# Recognition of a DUF4307 domain by a nanobody

The target is a DUF4307 domain-containing protein from Aeromicrobium.

Target sequence: MSNLESRYGRHKKPLPKWFWPVIAAIGVSLGVAWAAWSAASNDRPWQAEVYGYEVIDDNHTKVSLRVYRKEPIEVVCTVYAQAIDKVYVGEKEVVIPADAPDPTRVTTTIRTQYRAVTAEIRSCEVR

Starting nanobody, numbered sequentially rather than by an antibody scheme: EVQLLESGGGLVQAGDSLRLSCAASGRTDDIDIQGWFRQAPGKEREFVAAIYVYSGRTYYADSVKGRFTISRDNAKNTVYLQMNSLKPEDTAIYYCAASTVYIEDDYDRASYYNYWGQGTQVTVSS

Here is the predicted structure of the unmutated complex.
Amino acid sequence: MSNLESRYGRHKKPLPKWFWPVIAAIGVSLGVAWAAWSAASNDRPWQAEVYGYEVIDDNHTKVSLRVYRKEPIEVVCTVYAQAIDKVYVGEKEVVIPADAPDPTRVTTTIRTQYRAVTAEIRSCEVR
Amino acid sequence: EVQLLESGGGLVQAGDSLRLSCAASGRTDDIDIQGWFRQAPGKEREFVAAIYVYSGRTYYADSVKGRFTISRDNAKNTVYLQMNSLKPEDTAIYYCAASTVYIEDDYDRASYYNYWGQGTQVTVSS
């Protein structure tokens, strides 16, 4: 007297060979999607760039910057000037008013200890 | 940091001239633009004139064009407003203002100016 039922329950279908690659691909895609969403959500509300500078004399350097904003926010940028020996010879805070047009084109003059050769933006922050 | 002191206001008759002065002190090398605003009783502060420190370029409100002249003495860090052919409508408190930035094509908004004087009264009688 044999019991055939005990052997029959072992014949479950194996998982497809591509099952684990598909799960991994889904997991990686969700991770990439989450990372992309997080990076887009962490975009700064401003962008700023220097579009020109002019050395007026040994103690004055004019810098021109363009500030983009997604909404009417007040932005404070710190600009600096460097001499040929890469020493910082001057810096200035500039305030870009919230009601200024977008993009805002701003020109300011940095007083320097001695002649500069370049000027750049150190940082900007929302105030 | 920057302190502005107005002087030269007073009472004059229509058609007269008056010269306002604004002396800047403190960190005056940071100033890129200076200007004048005025506020009549019951009205909002309005732009009058501005001058860019390093270029010397001047701007005027349409209501004062041809009558008022803004100038600057760089050695004294002093801005002047020569007001000619004064009208009773020019009666106001005149404020000196200064900014550490020059915003292109935008010189006439009070919010763009960082520093302000206490104001000087100009009264023009008819």

All structures and changes in binding described here come from computation, not from measurement.

## Round 1: Y112D

In the binder's CDR3, Y112 rests against P97, D99 and A100 of a target loop. Replacing it with aspartate is predicted to weaken binding sharply, and the starting design remains the baseline. The variant has no reliable docked position. Aspartate probably covers too little of the proline and alanine, and it would bring a negative charge toward the target's D99.

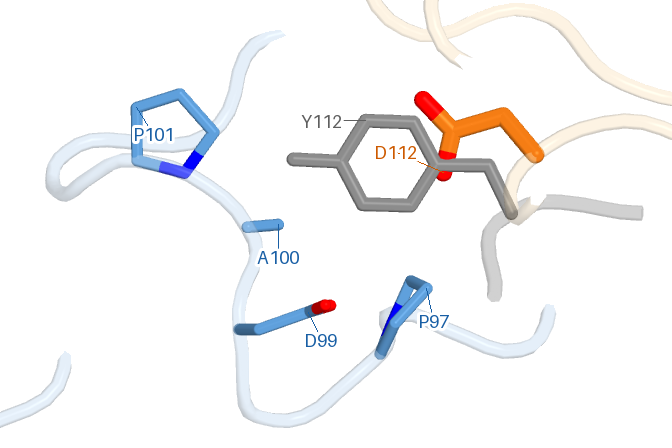
Y112D beside target P97, D99, A100 and P101, with the old side chain in gray, the new one in orange and target residues in blue. These views use one predicted model apiece and draw its polar contacts as dashes; the description keeps to bonds found in a majority of the models.

## Round 2: D29N and Y112I

The binder's D29, in CDR1, lies against target R111 and forms a salt bridge with it, while Y112 covers the target loop. With asparagine and isoleucine in their places, the modelled interaction gets weaker, and neither is kept. N29 still touches R111 but loses the charge pairing, and I112 only grazes P97. Binder D30 and Y54 also stop packing against target K92 and H60, respectively. Either substitution could be responsible.

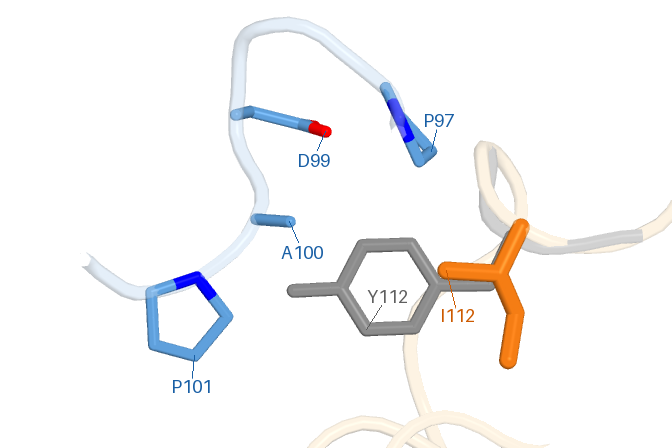
Y112I beside target P97, D99, A100 and P101.

## Round 3: D32L

D32, in the binder's CDR1, forms a salt bridge with target K92, packs against T108, and hydrogen-bonds to T108 and the backbone of T109. Leucine here is predicted to be very harmful and is discarded. No dependable complex emerges, plausibly because a hydrocarbon side chain can satisfy none of these polar partners.

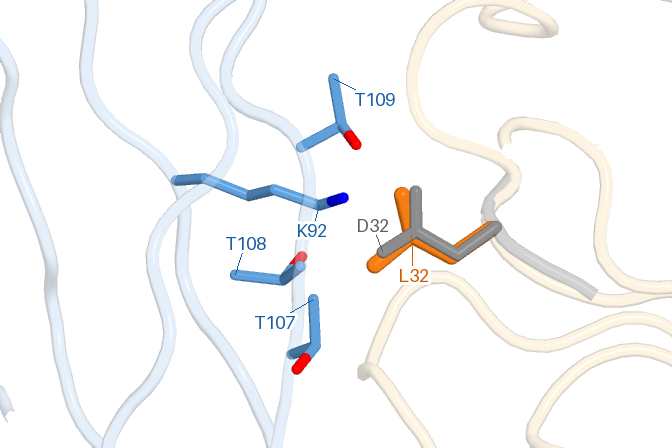
D32L overlaid on the baseline pose, with target K92, T107, T108 and T109.

## Round 4: T100K and E104N

Both positions lie in CDR3. The backbone of T100 hydrogen-bonds to target K92 and T108. E104 hydrogen-bonds to target Y51 and engages R105 through packing, a salt bridge and a backbone-to-backbone bond. The double variant is predicted to bind more tightly and becomes the baseline.

K100 keeps the backbone bonds and now packs against K92. N104 gives up Y51 and the salt bridge, but retains the backbone pairing, adds a side-chain bond to the R105 backbone and touches target T104. Elsewhere, binder D32 gains packing on T109 and I103 on V106, while Y112 leaves D99. A closer fit along the target strand may outweigh the lost charge pair, although neither substitution can be credited alone.

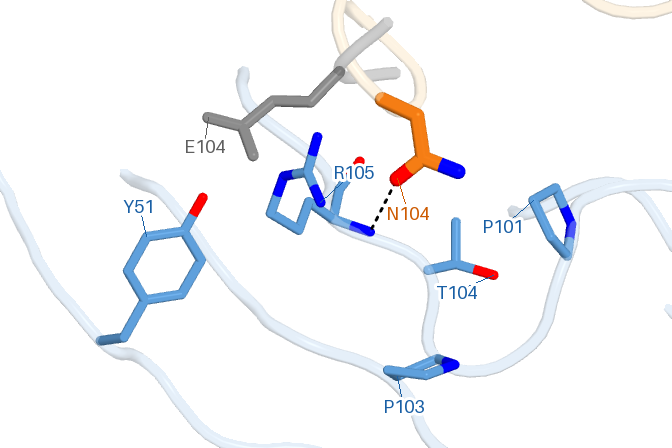
E104N with target Y51, P101, P103, T104 and R105.

## Round 5: D32S

Serine replaces the binder aspartate that ties together target K92, T108 and T109. The modelled interaction gets much weaker, so D32 stays. The variant cannot be placed on the target with confidence. Serine can form hydrogen bonds, but it is shorter and neutral, which suggests that this site needs the reach or charge of a carboxylate as well as polarity.

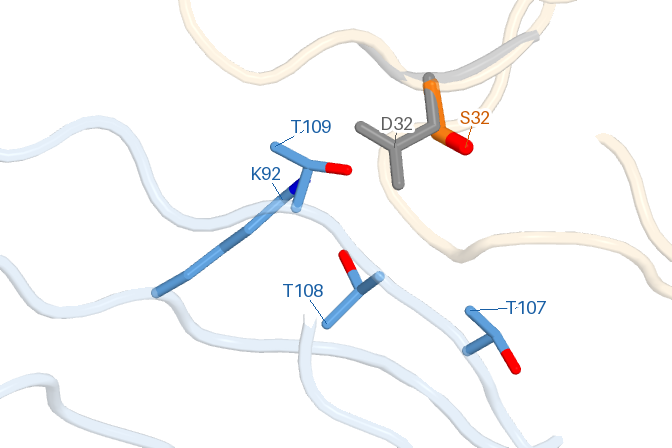
D32S overlaid on the baseline pose, with target K92, T107, T108 and T109.

## Round 6: S111V

The binder's S111, in CDR3, hydrogen-bonds to target D99. A change to valine is predicted to weaken binding severely and is not adopted. The docking becomes uncertain. Valine has no hydroxyl to offer, and its branched side chain would likely crowd the aspartate while leaving it without that partner.

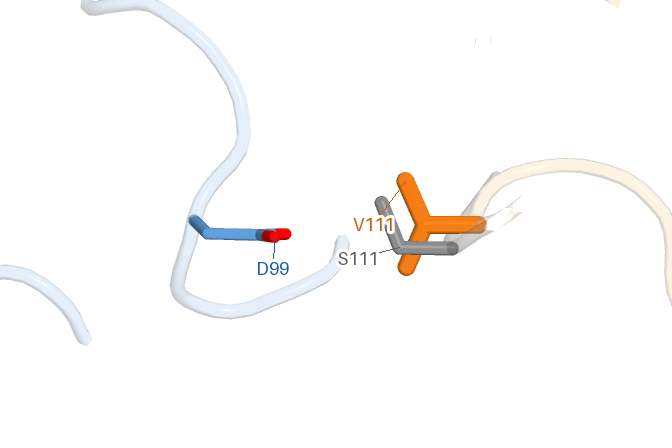
S111V beside target D99.

## Round 7: Y54S and Y112V

Y54, in the binder's CDR2, lies against target H60 and T109, and Y112 against P97 and A100. With serine and valine instead, the nanobody is predicted to bind far more weakly, and both tyrosines stay. No convincing arrangement of the complex is found. Removing broad rings from separate patches probably costs too much contact surface, though the share of each is unknown.

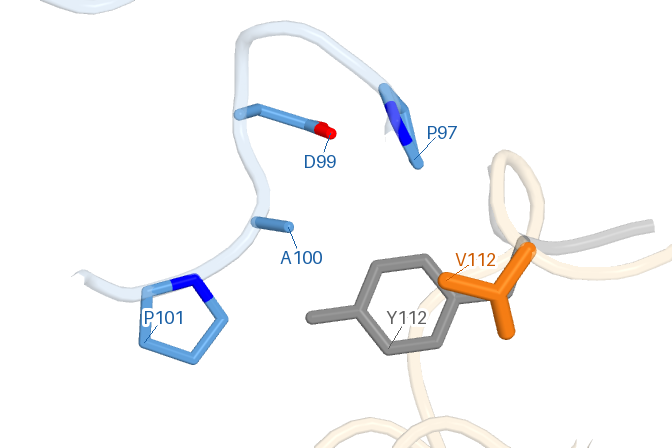
Y112V beside target P97, D99, A100 and P101.

## Round 8: D30T and Y112F

In CDR1, D30 packs against target K92 and hydrogen-bonds to it through the binder backbone; Y112 sits on P97 and A100. Threonine and phenylalanine together are predicted to be highly harmful, leaving the baseline unchanged. The model settles on no trustworthy pose. Phenylalanine preserves the ring, so the cause could be the missing tyrosine hydroxyl, the loss of an acid near K92, or both.

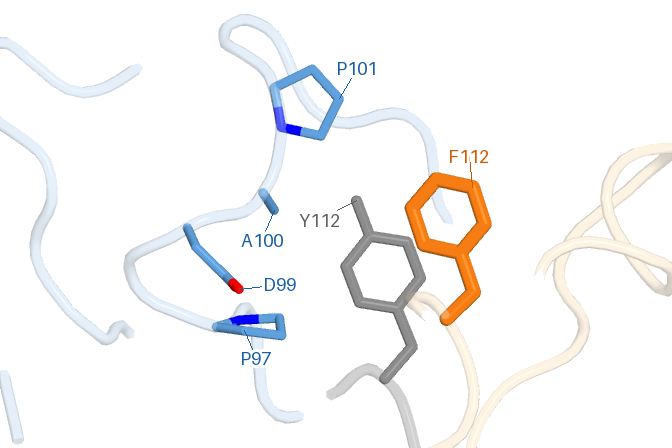
Y112F beside target P97, D99, A100 and P101.

## Round 9: V101Q

V101 of CDR3 contacts the target's strand residues V94 and V106. Glutamine is predicted to strengthen binding and is carried forward. Q101 keeps those contacts, extends to V95 and hydrogen-bonds to its backbone. The longer side chain apparently lays its methylenes over the valines while its amide reaches a polar partner. Binder D30 also gains a salt bridge with K92 and Y54 touches target I56, while K100 stops packing against K92.

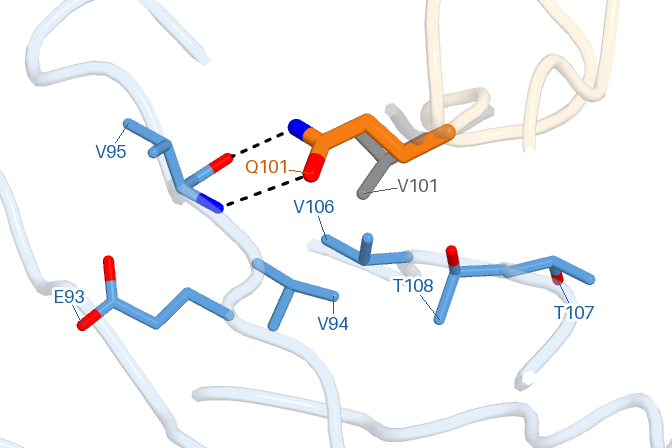
V101Q with target E93, V94, V95, V106, T107 and T108.

## Round 10: D30G and D32G

Both CDR1 aspartates now form salt bridges with target K92, and D32 also bonds to T108 and T109. When both become glycine, the modelled interaction gets far weaker, and the pair is rejected. There is no credible docked structure. The lysine loses its acidic partners, and the binder loop may become more flexible. Given the earlier results at D32, that substitution might suffice to explain the loss.

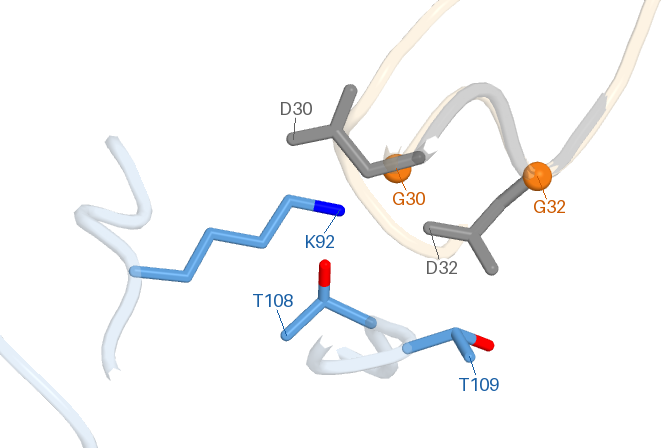
D30G and D32G overlaid on the baseline pose, with target K92, T108 and T109.

## Round 11: Q101Y

The binder's Q101 spans target V94, V95 and V106 and bonds to the V95 backbone. Tyrosine is predicted to be harmless but no better, so glutamine remains. Y101 reproduces all these contacts and also touches T108, while the bridge from binder D30 to K92 disappears. The site seems to accept different neutral side chains that combine packing with hydrogen bonding.

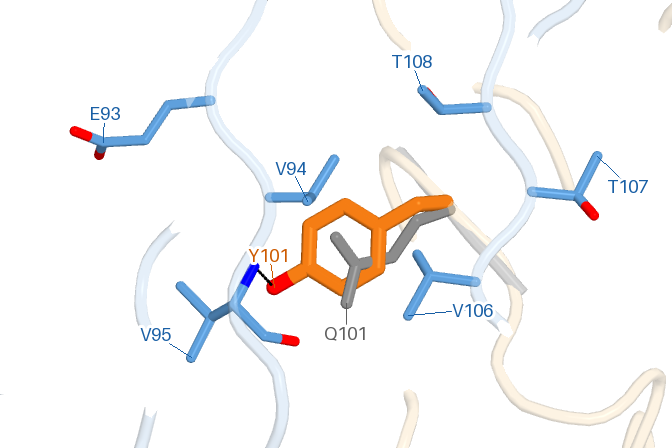
Q101Y with target E93, V94, V95, V106, T107 and T108.

## Round 12: K100R

Binder K100 holds target K92 and T108 through its backbone. With arginine, predicted binding is essentially unchanged, and the baseline keeps lysine. R100 preserves the backbone bonds and packs against K92, but brings like charges close together. The added packing and the repulsion may roughly cancel.

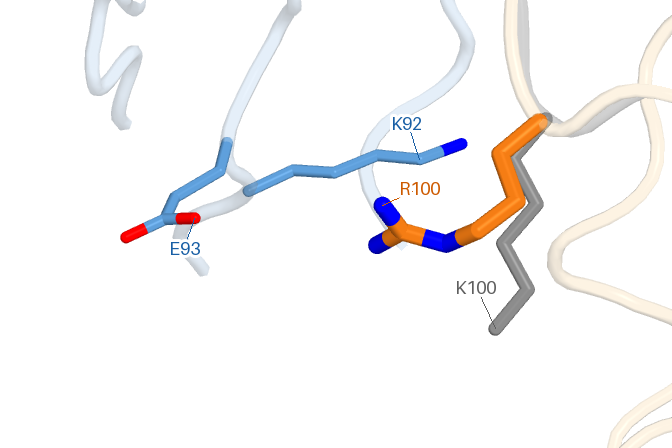
K100R with target K92 and E93.

## Round 13: N114Q

N114, near the end of the binder's CDR3, has no persistent contact with the target. Lengthening it to glutamine is predicted to be helpful, and this variant becomes the baseline. Q114 shows no persistent contact in this model either, so the contacts do not explain the gain.

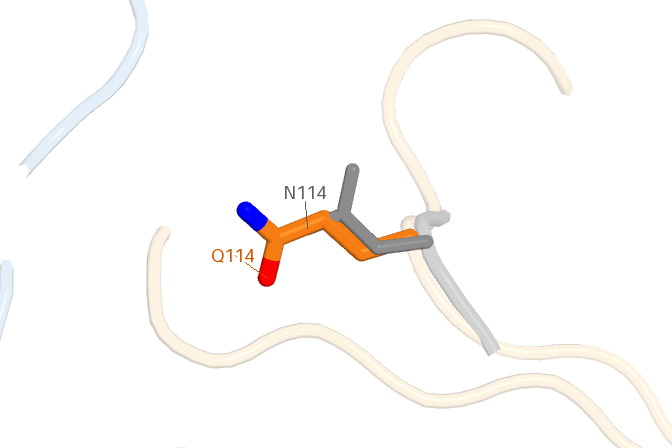
N114Q, with no target residue near enough to be drawn.

## Round 14: Y102D

The binder's Y102, in CDR3, packs against target T107 and pairs with it backbone to backbone. With aspartate, the modelled interaction gets stronger, and the substitution is kept. D102 maintains both contacts, so the ring appears dispensable. Binder K100 gains a hydrogen bond to the backbone of target E93. Meanwhile D30 loses its bridge to K92, D32 a hydrogen bond to T109, and Y54 its contact with I56. This mixed exchange gives no clear reason for the improvement.

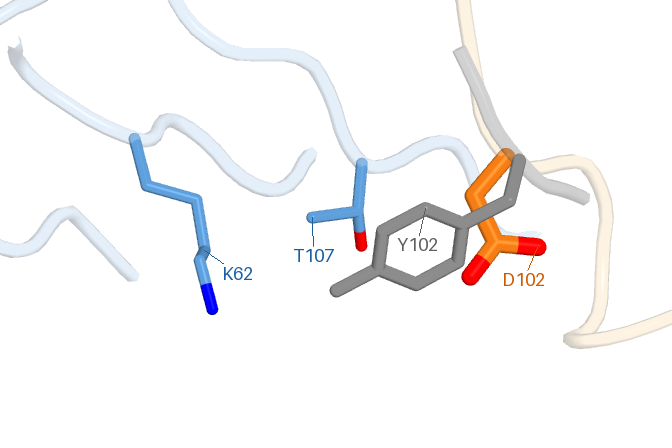
Y102D with target K62 and T107.

## Round 15: Q101R

Arginine replaces the binder glutamine lying across target V94, V95 and V106. The variant is predicted to bind much more weakly, so Q101 stays. R101 still touches V94 and V106 and bonds to the V95 backbone, but its packing shifts from V95 to P97, and binder K100 loses its bond to E93. Since neutral valine, glutamine and tyrosine are all accommodated, a charge on this nonpolar patch is the likely problem.

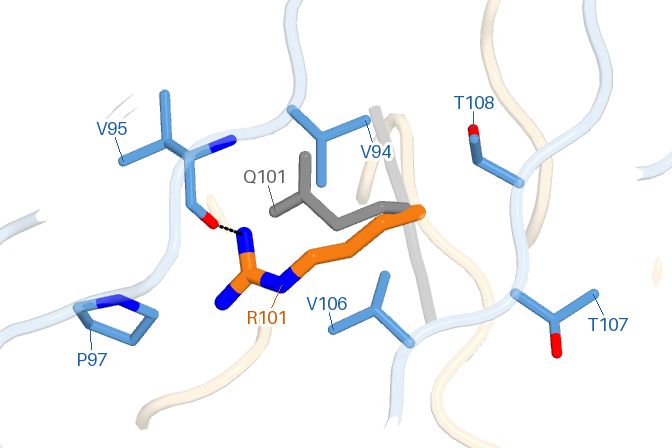
Q101R with target V94, V95, P97, V106, T107 and T108.

## Round 16: D29E

In the current baseline, binder D29 touches target R111 without a salt bridge. Glutamate leaves the modelled interaction about the same and is not carried forward. E29 makes the same contact, suggesting that the length of the acid matters little here.

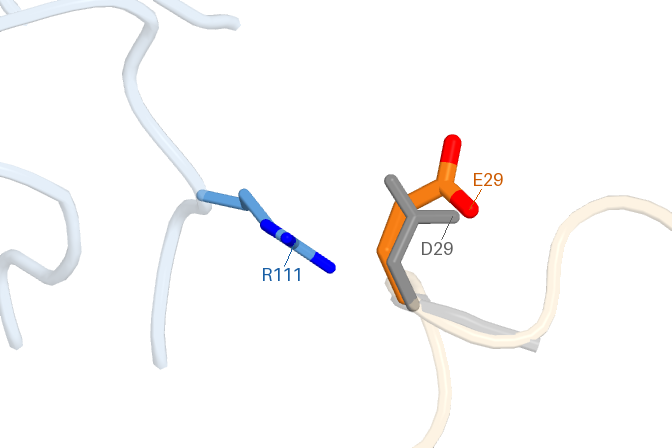
D29E beside target R111.

## Round 17: Y112S

Serine takes the place of binder Y112, which covers target P97 and A100. This is predicted to weaken binding greatly, and tyrosine is retained. S112 makes no lasting contact. Binder S111 also loses its bond to D99, and I103 comes away from T104 and V106. A hydroxyl without the ring is evidently insufficient, and the tyrosine may brace neighboring CDR3 contacts as well as making its own.

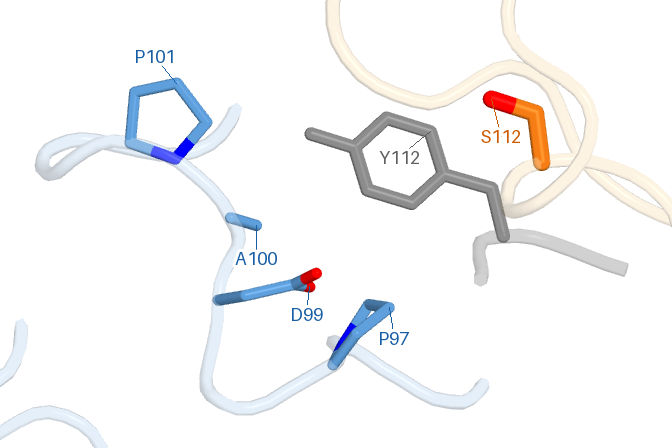
Y112S beside target P97, D99, A100 and P101.

## Round 18: Y54R

The ring of binder Y54 rests on target H60 and T109. Arginine is predicted to be very harmful and is not kept. R54 packs against I56 and H60 and hydrogen-bonds to H60, but leaves T109. Binder D30 and D32 regain bonds to K92 and T109, and N104 touches P101. However, K100 loses its bond to E93, and Q101 lifts off V95 and V106. The new contacts apparently cannot make up for the missing ring and the disturbed CDR3 packing.

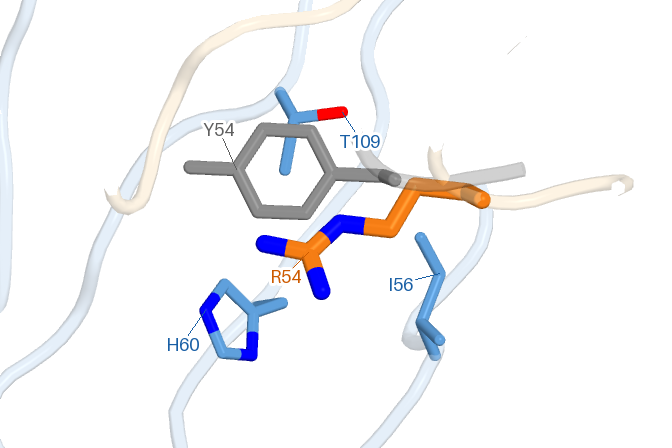
Y54R with target I56, H60 and T109.

## The resulting design

The best design is the baseline reached in round 14, carrying T100K, V101Q, Y102D, E104N and N114Q. It is predicted to bind far more tightly than the starting nanobody, with a confidently modelled interface. In that model, binder D105 forms a salt bridge with target R105, and Q114 touches V95.

Final sequence: EVQLLESGGGLVQAGDSLRLSCAASGRTDDIDIQGWFRQAPGKEREFVAAIYVYSGRTYYADSVKGRFTISRDNAKNTVYLQMNSLKPEDTAIYYCAASKQDINDDYDRASYYQYWGQGTQVTVSS

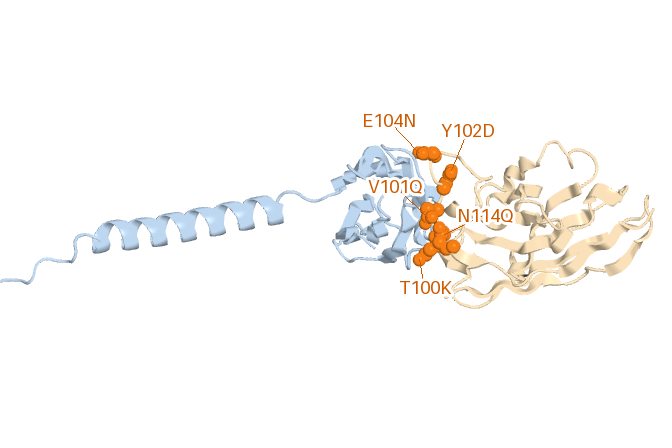
The whole final complex, with the target in pale blue, the binder in pale orange and the side chains that differ from the start as orange spheres.

## What this target wants from a binder

The predictions favor a CDR3 that runs along the target's strands, with the backbone of binder positions 100, 102 and 104 bonded to target K92, T108, T107 and R105. Lysine or arginine serves at 100, aspartate is preferred to tyrosine at 102, and asparagine at 104 is favored in combination with K100. Position 101 suits a neutral side chain, glutamine or tyrosine, that covers the target's valines and bonds to the V95 backbone. Beside it, I103 supplies nonpolar contact with target P97 and V106. Glutamine is preferred at 114, for unclear reasons.

Around this core, the models favor binder D32 facing target K92, T108 and T109, S111 offering a hydroxyl to D99, Y112 covering P97 and A100, and Y54 lying on H60 and T109. Either acid serves at 29. D30 is prudent to keep, though it is never varied alone.

The changes to avoid, on these predictions, are removing the carboxylate at 32 or the hydroxyl at 111, shrinking the tyrosine at 112, and placing arginine at 54 or 101.